The target was a B30.2/SPRY domain-containing protein from Percomorphaceae.

Target sequence: MSYLQSVQSSNIHLPPPTKDWTKVSVPPASYEGTVRRAVVQLEETLSKKFNKLVTEAELKRIQKFAVDVTLDPVTAHPKLILSDDGKQVKHGNVKKNLPNIPERFSLEPCVLAKQSFSSGIFYFEVEVKGKTEWDLGVARESITRKGLITLSRGDGYWTIWLRKGNKYEAIDDPSVILPLKSRPQKVGVFVDYEEGLVSFYDVDAAALIYSFTGCSFTEKLFPYFFPGLNYGGKNSAPLIISPVRIN

Starting minibinder sequence: MDERFRDFPLSPRARRTLEEVEALLQAGDDDPENRARAREIIEEGRAALDDDDEREQLIVLLREYQPR

The two are predicted to dock like this:
Amino acid sequence: MSYLQSVQSSNIHLPPPTKDWTKVSVPPASYEGTVRRAVVQLEETLSKKFNKLVTEAELKRIQKFAVDVTLDPVTAHPKLILSDDGKQVKHGNVKKNLPNIPERFSLEPCVLAKQSFSSGIFYFEVEVKGKTEWDLGVARESITRKGLITLSRGDGYWTIWLRKGNKYEAIDDPSVILPLKSRPQKVGVFVDYEEGLVSFYDVDAAALIYSFTGCSFTEKLFPYFFPGLNYGGKNSAPLIISPVRIN
Amino acid sequence: MDERFRDFPLSPRARRTLEEVEALLQAGDDDPENRARAREIIEEGRAALDDDDEREQLIVLLREYQPR
């Protein structure tokens, strides 16, 4: 047996030997730069992993405050299509002949949940899969039903939105552009009434999207939904209030 | 033109409204004066329409250009 036969049989597939190790004797500053970059990369990796674990634990804790949320057809704009179980909403092309009662959105195609909250902590999750436009969050009871909406924290909305397929904003004072790297498929909405906190999560990524802090709540808060216009089918996927898995 | 409306049939007035807003915002979409003017253009265009679907489309744009 000879090492030469072993080397010859494998030479076709082998890269050159690491002769370049003898030529890696570059200036010491080059070594320090390489080591520094490696340490920075490791620190970034460890920081991201730690933050991910913290947020995953926070999300599991928050999910224990899950409440049942169902859409209220009494509040729904006449062009909205609600599923029979009150869990899905999308924008339709046909304006239903529905009563123009005080609670109903008559101009803007929005809907509220049946449930409202004036104390404590609550959480719900909404699938936004396949959508290019939507608003989600909570709104105070006294918001306008019959006129144009100014979607702002000052007018009693605590929401984030998607426009044009990829433009996310939190509608704070001032509004904040959200540079999300991936599209959320499911958004978690968390409210702590006493602490004045409304937070939004990307559930599948276990990541915080945005937090409204220092809120002064004085009214009932309702989950608030705008499914976006359907744009001839381009935005026809529904918003879906999904069950929250609790462990 | 805004891709949401590229292949969506719009009346000539609604199309002109969107084109006017887009031209204005090429000069600066963060400028408060441009945003306020865009909102005025959209409100004027919406008021001139009698098609509910086109009115709804322009209402959504009003939200996008609300004051920051």
């Amino acid at each position: 047996m000879s090492y030469l036969q072993s080397v010859q049989s494998s030479n076709i597939h082998l890269p050159p030997p690491t002769k370049d190790w003898t030529k890696v004797s570059v200036p010491p500053a080059s070594y320090e730069g390489t080591v520094r970059r490696a340490v920075v990369q490791l620190e970034e990796t460890l920081s991201k992993k730690f933050n991910k674990l913290v947020t995953e634990a926070e999300l599991k804790r928050i999910q224990k405050f899950a409440v049942d949320v169902t859409l209220d057809p009494v509040t729904a704009h006449p062009k909205l299509i609600l599923s029979d179980d009150g869990k899905q909403v999308k924008h339709g092309n046909v304006k239903k002949n529905l009563p123009n009662i005080p609670e109903r959105f008559s101009l803007e195609p929005c809907v509220l949940a049946k449930q409202s909250f004036s104390s404590g902590i609550f959480y719900f999750e909404v699938e936004v899969k396949g959508k290019t436009e939507w608003d989600l969050g909570v709104a105070r009871e006294s918001i306008t039903r019959k006129g144009l909406i100014t979607l702002s924290r000052g007018d009693g909305y605590w929401t984030i939105w998607l426009r044009k397929g990829n433009k996310y904003e939190a509608i704070d004072d001032p509004s904040v552009i959200l540079p999300l790297k991936s599209r959320p498929q499911k958004v978690g909405v968390f409210v702590d009434y006493e602490e004045g906190l409304v937070s939004f999560y990307d559930v599948d990524a276990a990541a915080l999207i945005y937090s409204f802090t220092g809120c002064s709540f004085t009214e009932k808060l309702f989950p608030y939904f705008f499914p976006g216009l359907n744009y001839g089918g381009k935005n026809s996927a529904p918003l879906i209030i999904s069950p929250v898995r609790i462990n | 033109m805004d891709e949401r409306f590229r292949d969506f049939p719009l009346s000539p007035r609604a199309r002109r409204t969107l084109e006017e807003v887009e031209a204005l915002l090429q000069a600066g979409d963060d400028d408060p004066e441009n945003r306020a003017r865009a909102r005025e253009i959209i409100e004027e265009g919406r008021a001139a329409l009698d098609d509910d679907d086109e009115r709804e489309q322009l209402i959504v744009l009003l939200r996008e250009y609300q004051p920051r």

All structures and outcomes here came from computation, and none was measured in an experiment.

The first round tried R46L, in the binder's second helix, and the variant far outperformed the starting design in silico. Arg46 had only grazed target Leu148, and Leu46 made no consistent contact with the target. Elsewhere, binder Arg63 shifted its packing from target Phe226 to Leu151. These contacts did not explain so large a gain. The edit was carried forward.

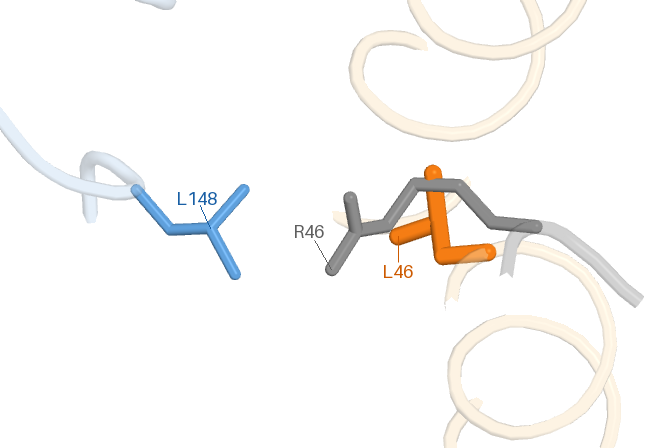
R46L is shown near target Leu148, with the old side chain gray, the new one orange and the target's residues blue. Here and below, any dashes link polar atoms that lie close in one sampled model; the text goes by what most predictions agree on, which may be fewer bonds.

The next round combined L25Y in the first helix with L62R in the third, and predicted affinity was much higher. Leu25 had no lasting partner on the target, whereas Tyr25 hydrogen-bonded to target Lys167. Arg62 lay against target Leu148 as Leu62 had, which arginine's long aliphatic stem allows despite its charged tip. Binder Glu22 also gained a salt bridge to target Lys164, and binder Val60 met target Phe226. This round alone could not divide the credit, and both edits were kept.

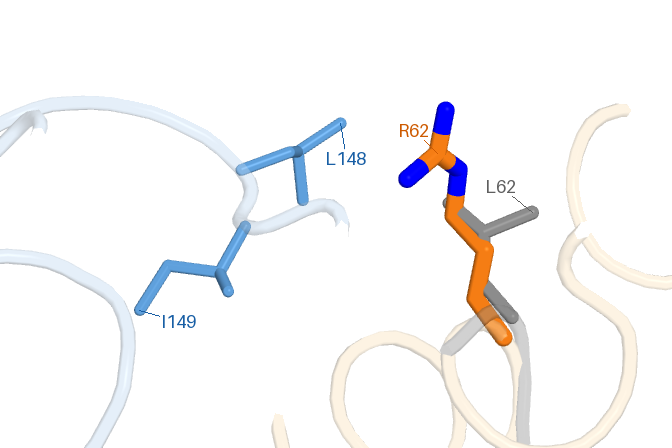
L62R is shown with target Leu148 and Ile149.

D7W and I59R, made together, were computed to be strongly unfavorable against the best design so far. Asp7, in the binder's N-terminal loop, had formed a salt bridge with target Lys234, while Ile59 in the third helix had nestled against target Leu107, Glu108 and Leu148. The variant could not be placed reliably on the target, so its new contacts were unknown. Putting a charge between two leucines may have been costly, but so may trading a salt bridge for a bulky indole. Neither edit was kept.

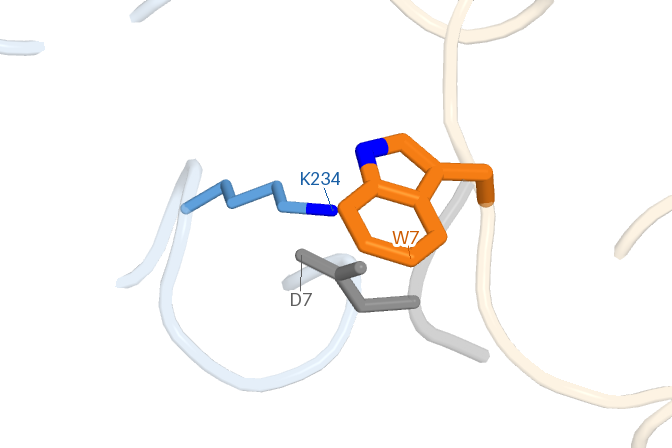
D7W is shown near target Lys234, with the variant laid onto the earlier design's pose.

Q66L, in the binder's C-terminal loop, left predicted affinity about the same. Gln66 had rested on target Leu151 and hydrogen-bonded to its backbone. Leucine's side chain cannot make that bond and settled against target Thr150, while binder Glu64 picked up contact with target Trp161. The new packing may have offset the lost bond. Gln66 stayed.

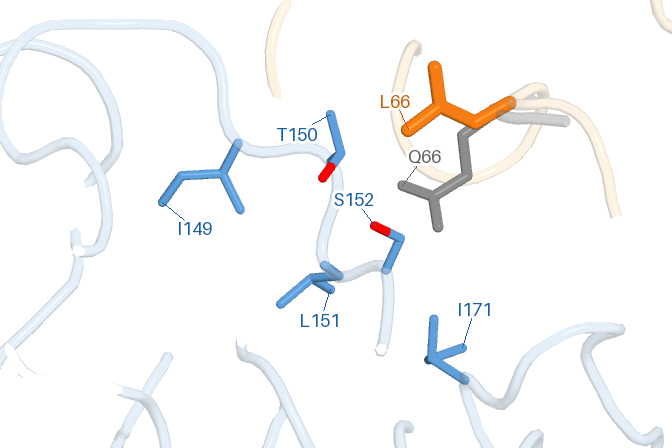
Q66L is shown with target Ile149, Thr150, Leu151, Ser152 and Ile171.

In the third helix, V60L performed on a par with the best design so far in silico. Val60 had sat against target Phe226 and Leu229, and the larger leucine kept both and reached target Pro109. Among other shifts, binder Gln57 lost its contact with target Leu229. This hydrophobic patch seemed to accept either aliphatic side chain without rewarding the extra carbon, and valine was retained.

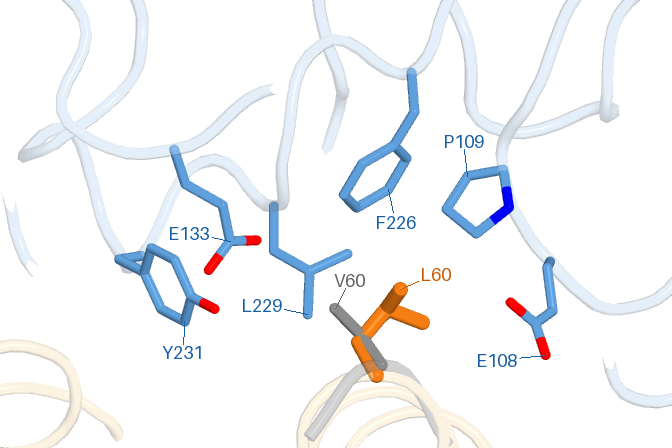
V60L is shown among target residues including Pro109, Phe226 and Leu229.

With R62V, predicted affinity was much lower. Binder Arg62 had leaned on target Leu148, but the short, branched valine had no regular contact with the target. Binder Ile59 also came away from target Glu108, and the salt bridge from binder Glu22 to target Lys164 disappeared, although some packing was gained elsewhere. Valine probably lacked the reach for this position, and it is also less suited to a helix. The edit was dropped.

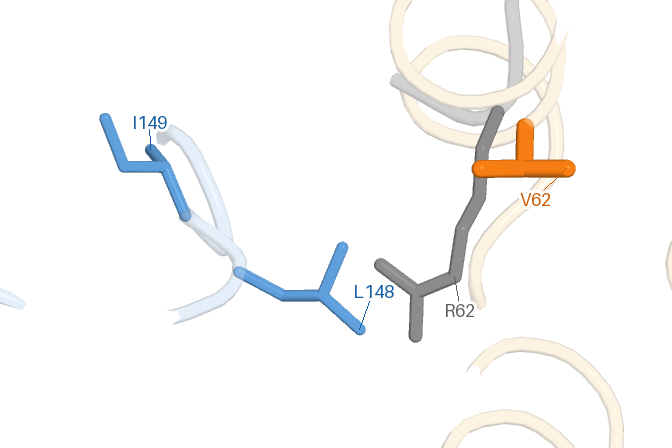
R62V is shown beside target Leu148 and Ile149.

Y25D was computed to be roughly neutral. The hydrogen bond from binder Tyr25 to target Lys167 gave way to a salt bridge from Asp25 to target Lys164. At the same time, binder Asp2 and Glu22 lost their own salt bridges to that lysine, so the new carboxylate appeared to replace existing partners rather than add to them. Tyr25 remained, though its hydrogen bond looked replaceable.

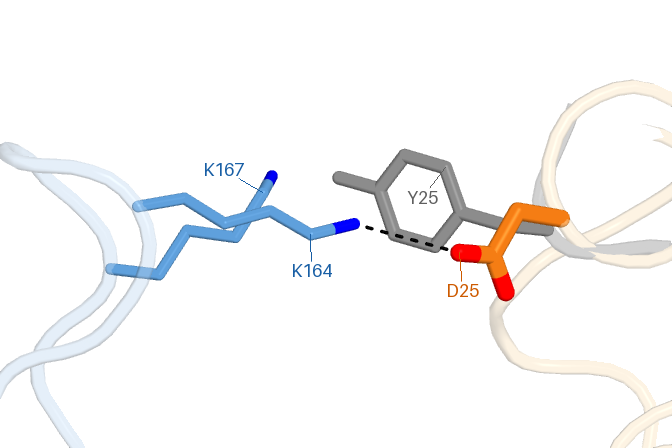
Y25D is shown with target Lys164 and Lys167.

A round pairing E64N with R68S underperformed the best design so far in silico. In the binder's third helix, Glu64 had formed a salt bridge with target Arg163 while lying close to the like charge of target Glu133. Asn64 removed that possible repulsion and touched target Trp161, but held Arg163 through a neutral hydrogen bond and packing. At the binder's C-terminus, Arg68 had paired with target Glu169 and shared a backbone hydrogen bond with target Ser175, and Ser68 kept neither interaction. The lost charge pairs were a plausible cause, though the two edits were not separated. Both were discarded.

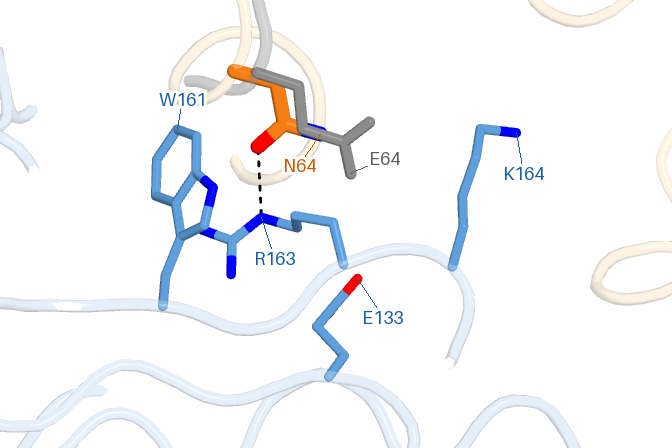
E64N is shown with target Glu133, Trp161, Arg163 and Lys164.

R4M and R63E together lowered predicted affinity sharply. Binder Arg4, in the N-terminal loop, had made a salt bridge with target Glu133 and lain along target Lys164 and Tyr231. Binder Arg63, in the third helix, had bridged target Glu108 and Asp135, hydrogen-bonded to Tyr224 and rested on Phe226. No dependable binding arrangement emerged for the variant. A glutamate facing two target carboxylates would be expected to repel them, but the loss of Arg4 could also have contributed. Both arginines stayed.

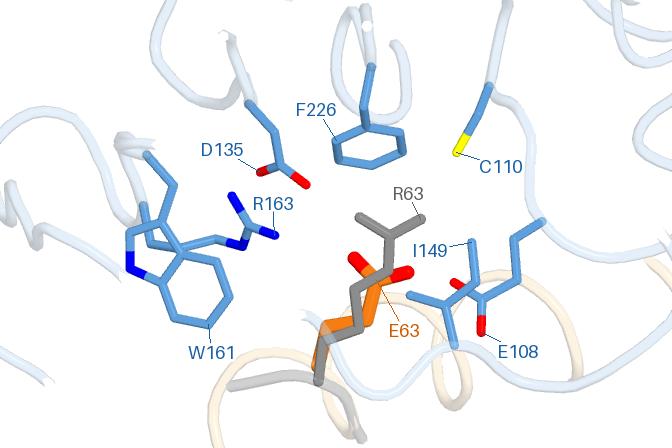
R63E is shown among target residues including Glu108, Asp135, Arg163 and Phe226, with the variant laid onto the earlier design's pose.

F8L, in the N-terminal loop, outperformed the best design so far in silico. In that design Phe8 had no stable hold on the target, whereas Leu8 tucked against target Tyr231, and binder Gln57 let go of target Leu229. The smaller side chain may have fitted more easily beside the tyrosine ring. However, Phe8 had touched Tyr231 in the starting design and in some other variants, so contact alone did not explain the gain. The edit joined those carried forward.

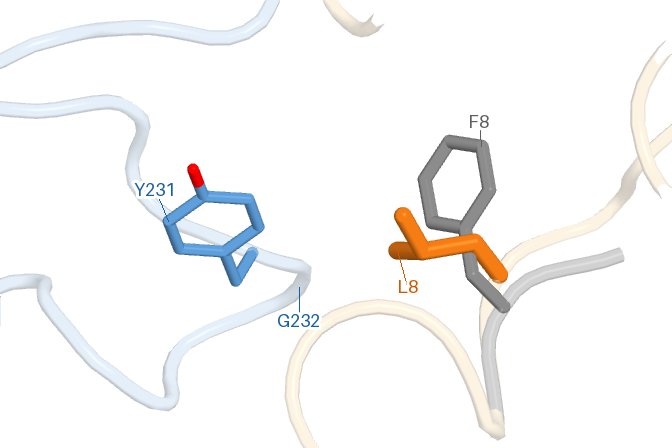
F8L is shown with target Tyr231 and Gly232.

At the same position, L8M made no appreciable difference to predicted affinity. Methionine lay against target Tyr231 just as leucine had. Target Lys234 exchanged its salt bridge with binder Asp7 for a hydrogen bond to the backbone of binder Arg6. Either medium-sized, nonaromatic hydrophobic residue seemed to serve, and Leu8 was kept.

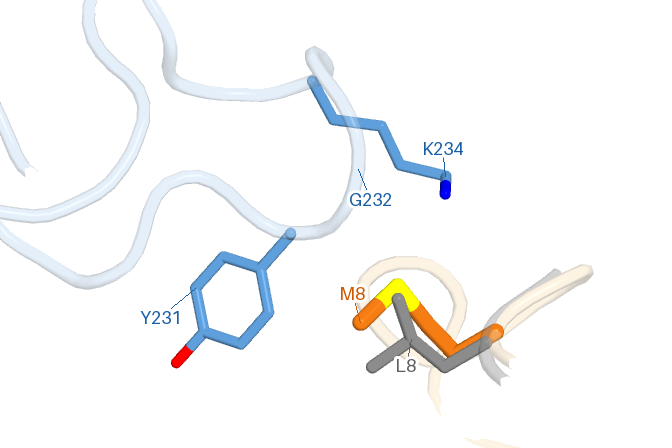
L8M is shown with target Tyr231, Gly232 and Lys234.

The R68H variant matched the best design so far in silico. Binder Arg68 had supplied a salt bridge to target Glu169 and a backbone hydrogen bond to target Ser175, while His68 merely brushed that serine. The terminal contacts therefore appeared to matter little. This hinted that E64N had contributed to the earlier loss with R68S, although histidine and serine need not behave alike. The edit was not adopted.

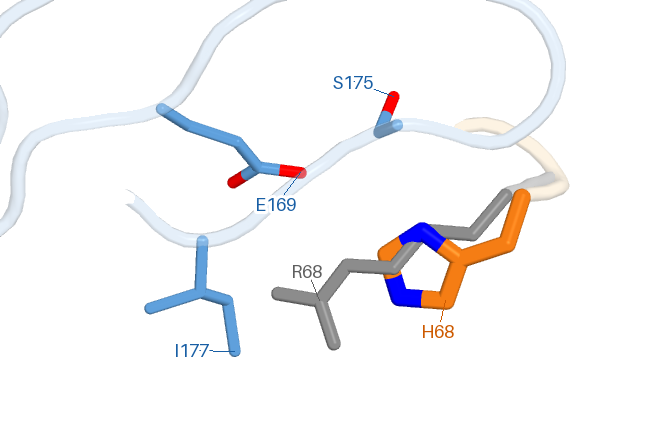
R68H is shown with target Glu169, Ser175 and Ile177.

E56Q, in the third helix, was computed to be neither favorable nor unfavorable. Glu56 had made a salt bridge with target Lys79 and a hydrogen bond to target His91, and had also touched target Leu229. Gln56 hydrogen-bonded to both polar partners, kept Leu229 and added target Pro109. A polar group at this length seemed sufficient, with or without the charge. Glu56 was left in place.

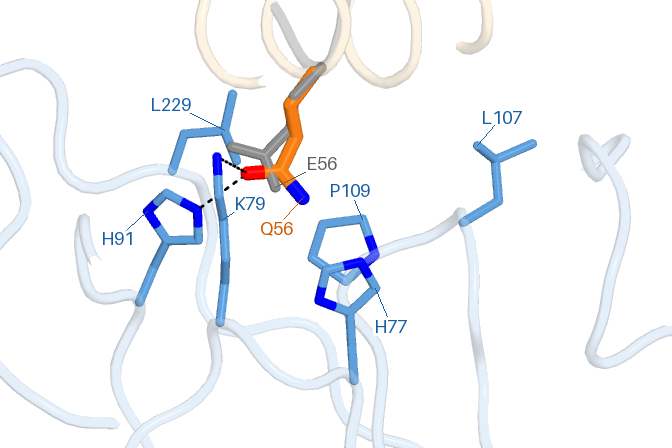
E56Q is shown among target residues including Lys79, His91, Pro109 and Leu229.

When E56F was combined with I59N, predicted affinity was lower. Binder Phe56 left target Lys79 and His91 and lay against target Glu108, Pro109, Phe226 and Leu229. Binder Asn59 kept the isoleucine's contact with target Leu148 and hydrogen-bonded to target Glu108 and the backbone of Ile149, but no longer touched Leu107. Farther away, binder Glu22 and Tyr25 lost target Lys164 and Lys167, respectively. The new contacts may not have repaid the loss of polar bonds at position 56 or of hydrophobic bulk at position 59, but neither edit could be blamed alone. Both were set aside.

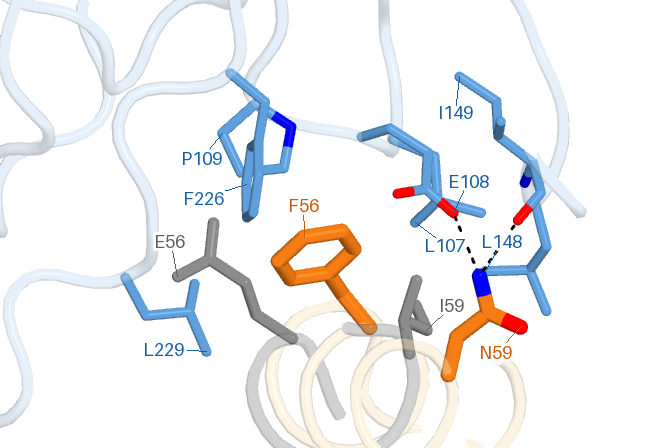
E56F and I59N are shown with target Leu107, Glu108, Pro109, Leu148, Ile149, Phe226 and Leu229.

Predicted affinity held about level with R63L. Binder Arg63 had formed salt bridges with target Glu108 and Asp135 and lain against Trp161 and Phe226, but it had also been close to the positive charge of target Arg163. Leu63 gave up the salt bridges and fitted against target Ile149 and Trp161, while binder Arg62 gained a hydrogen bond to the backbone of that isoleucine. Hydrophobic packing and relief from repulsion may have balanced the loss. By inference, the earlier drop with R4M and R63E involved more than simply removing these salt bridges. Arg63 was retained.

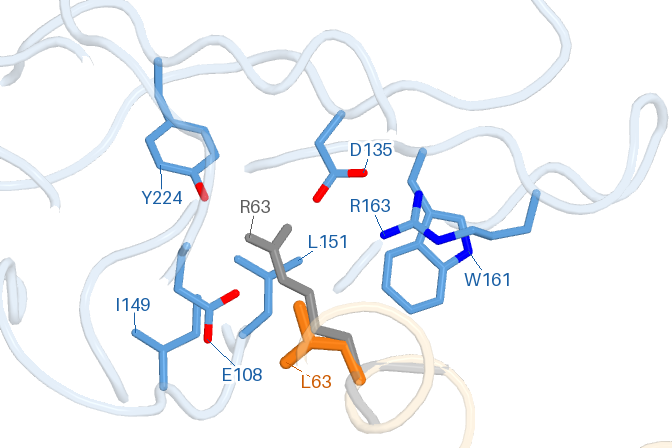
R63L is shown among target residues including Glu108, Asp135, Ile149, Trp161 and Arg163.

R62L, which restored the starting residue, underperformed the best design so far in silico. Where Arg62 had rested against target Leu148, leucine now only skimmed it. Binder Tyr25 also lost target Lys167, and binder Val60 lost target Pro109. The result supported a contribution from L62R to the earlier paired gain and, together with R62V, suggested that a long side chain suited this position. Leu62 had contacted Leu148 in the starting design, however, so arginine's charge or its effect on how the binder sat may also have mattered. Arg62 stayed.

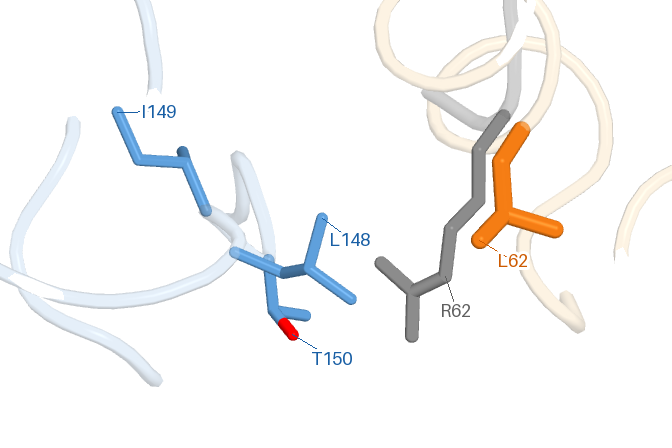
R62L is shown with target Leu148, Ile149 and Thr150.

The best design overall carried F8L, L25Y, R46L and L62R. It far outperformed the starting design in silico, and its interface was predicted with confidence.

Final sequence: MDERFRDLPLSPRARRTLEEVEALYQAGDDDPENRARAREIIEEGLAALDDDDEREQLIVLRREYQPR

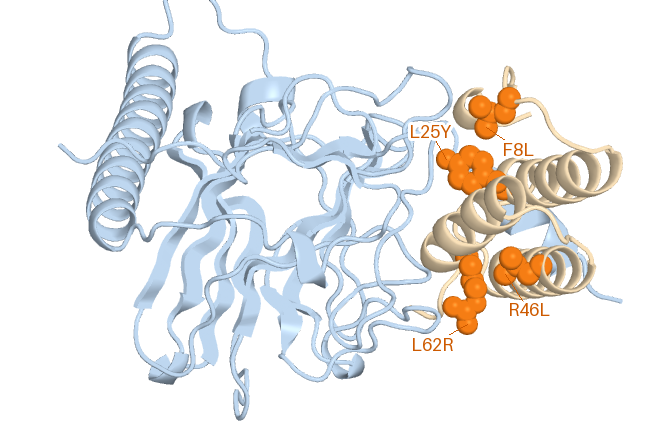
The whole final complex is shown with the target pale blue, the binder pale orange and the side chains that differ from the start as orange spheres.

Taken together, the predictions favored a binder whose third helix carried most of the interface. That meant isoleucine at binder position 59 against target Leu107 and Leu148, valine or leucine at 60 against target Phe226 and Leu229, and arginine at 62 over target Leu148. Binder position 56 accepted glutamate or glutamine facing target Lys79 and His91. Position 63 accepted either arginine for target Glu108 and Asp135 or leucine for target Ile149 and Trp161, and indirect evidence favored glutamate at 64 beside target Arg163.

Outside that helix, the predictions favored leucine or methionine at binder position 8 against target Tyr231, and leucine over arginine at 46 for reasons the contacts did not reveal. Binder positions 25, 66 and 68 each tolerated a quite different side chain. The clearest thing to avoid was replacing binder Arg62 with leucine or, especially, valine. On the evidence of paired edits only, the predictions also argued against a charged or polar residue at binder position 59, an aromatic ring at 56, an acid at 63, and giving up the salt bridges from binder Arg4 and Asp7 to target Glu133 and Lys234.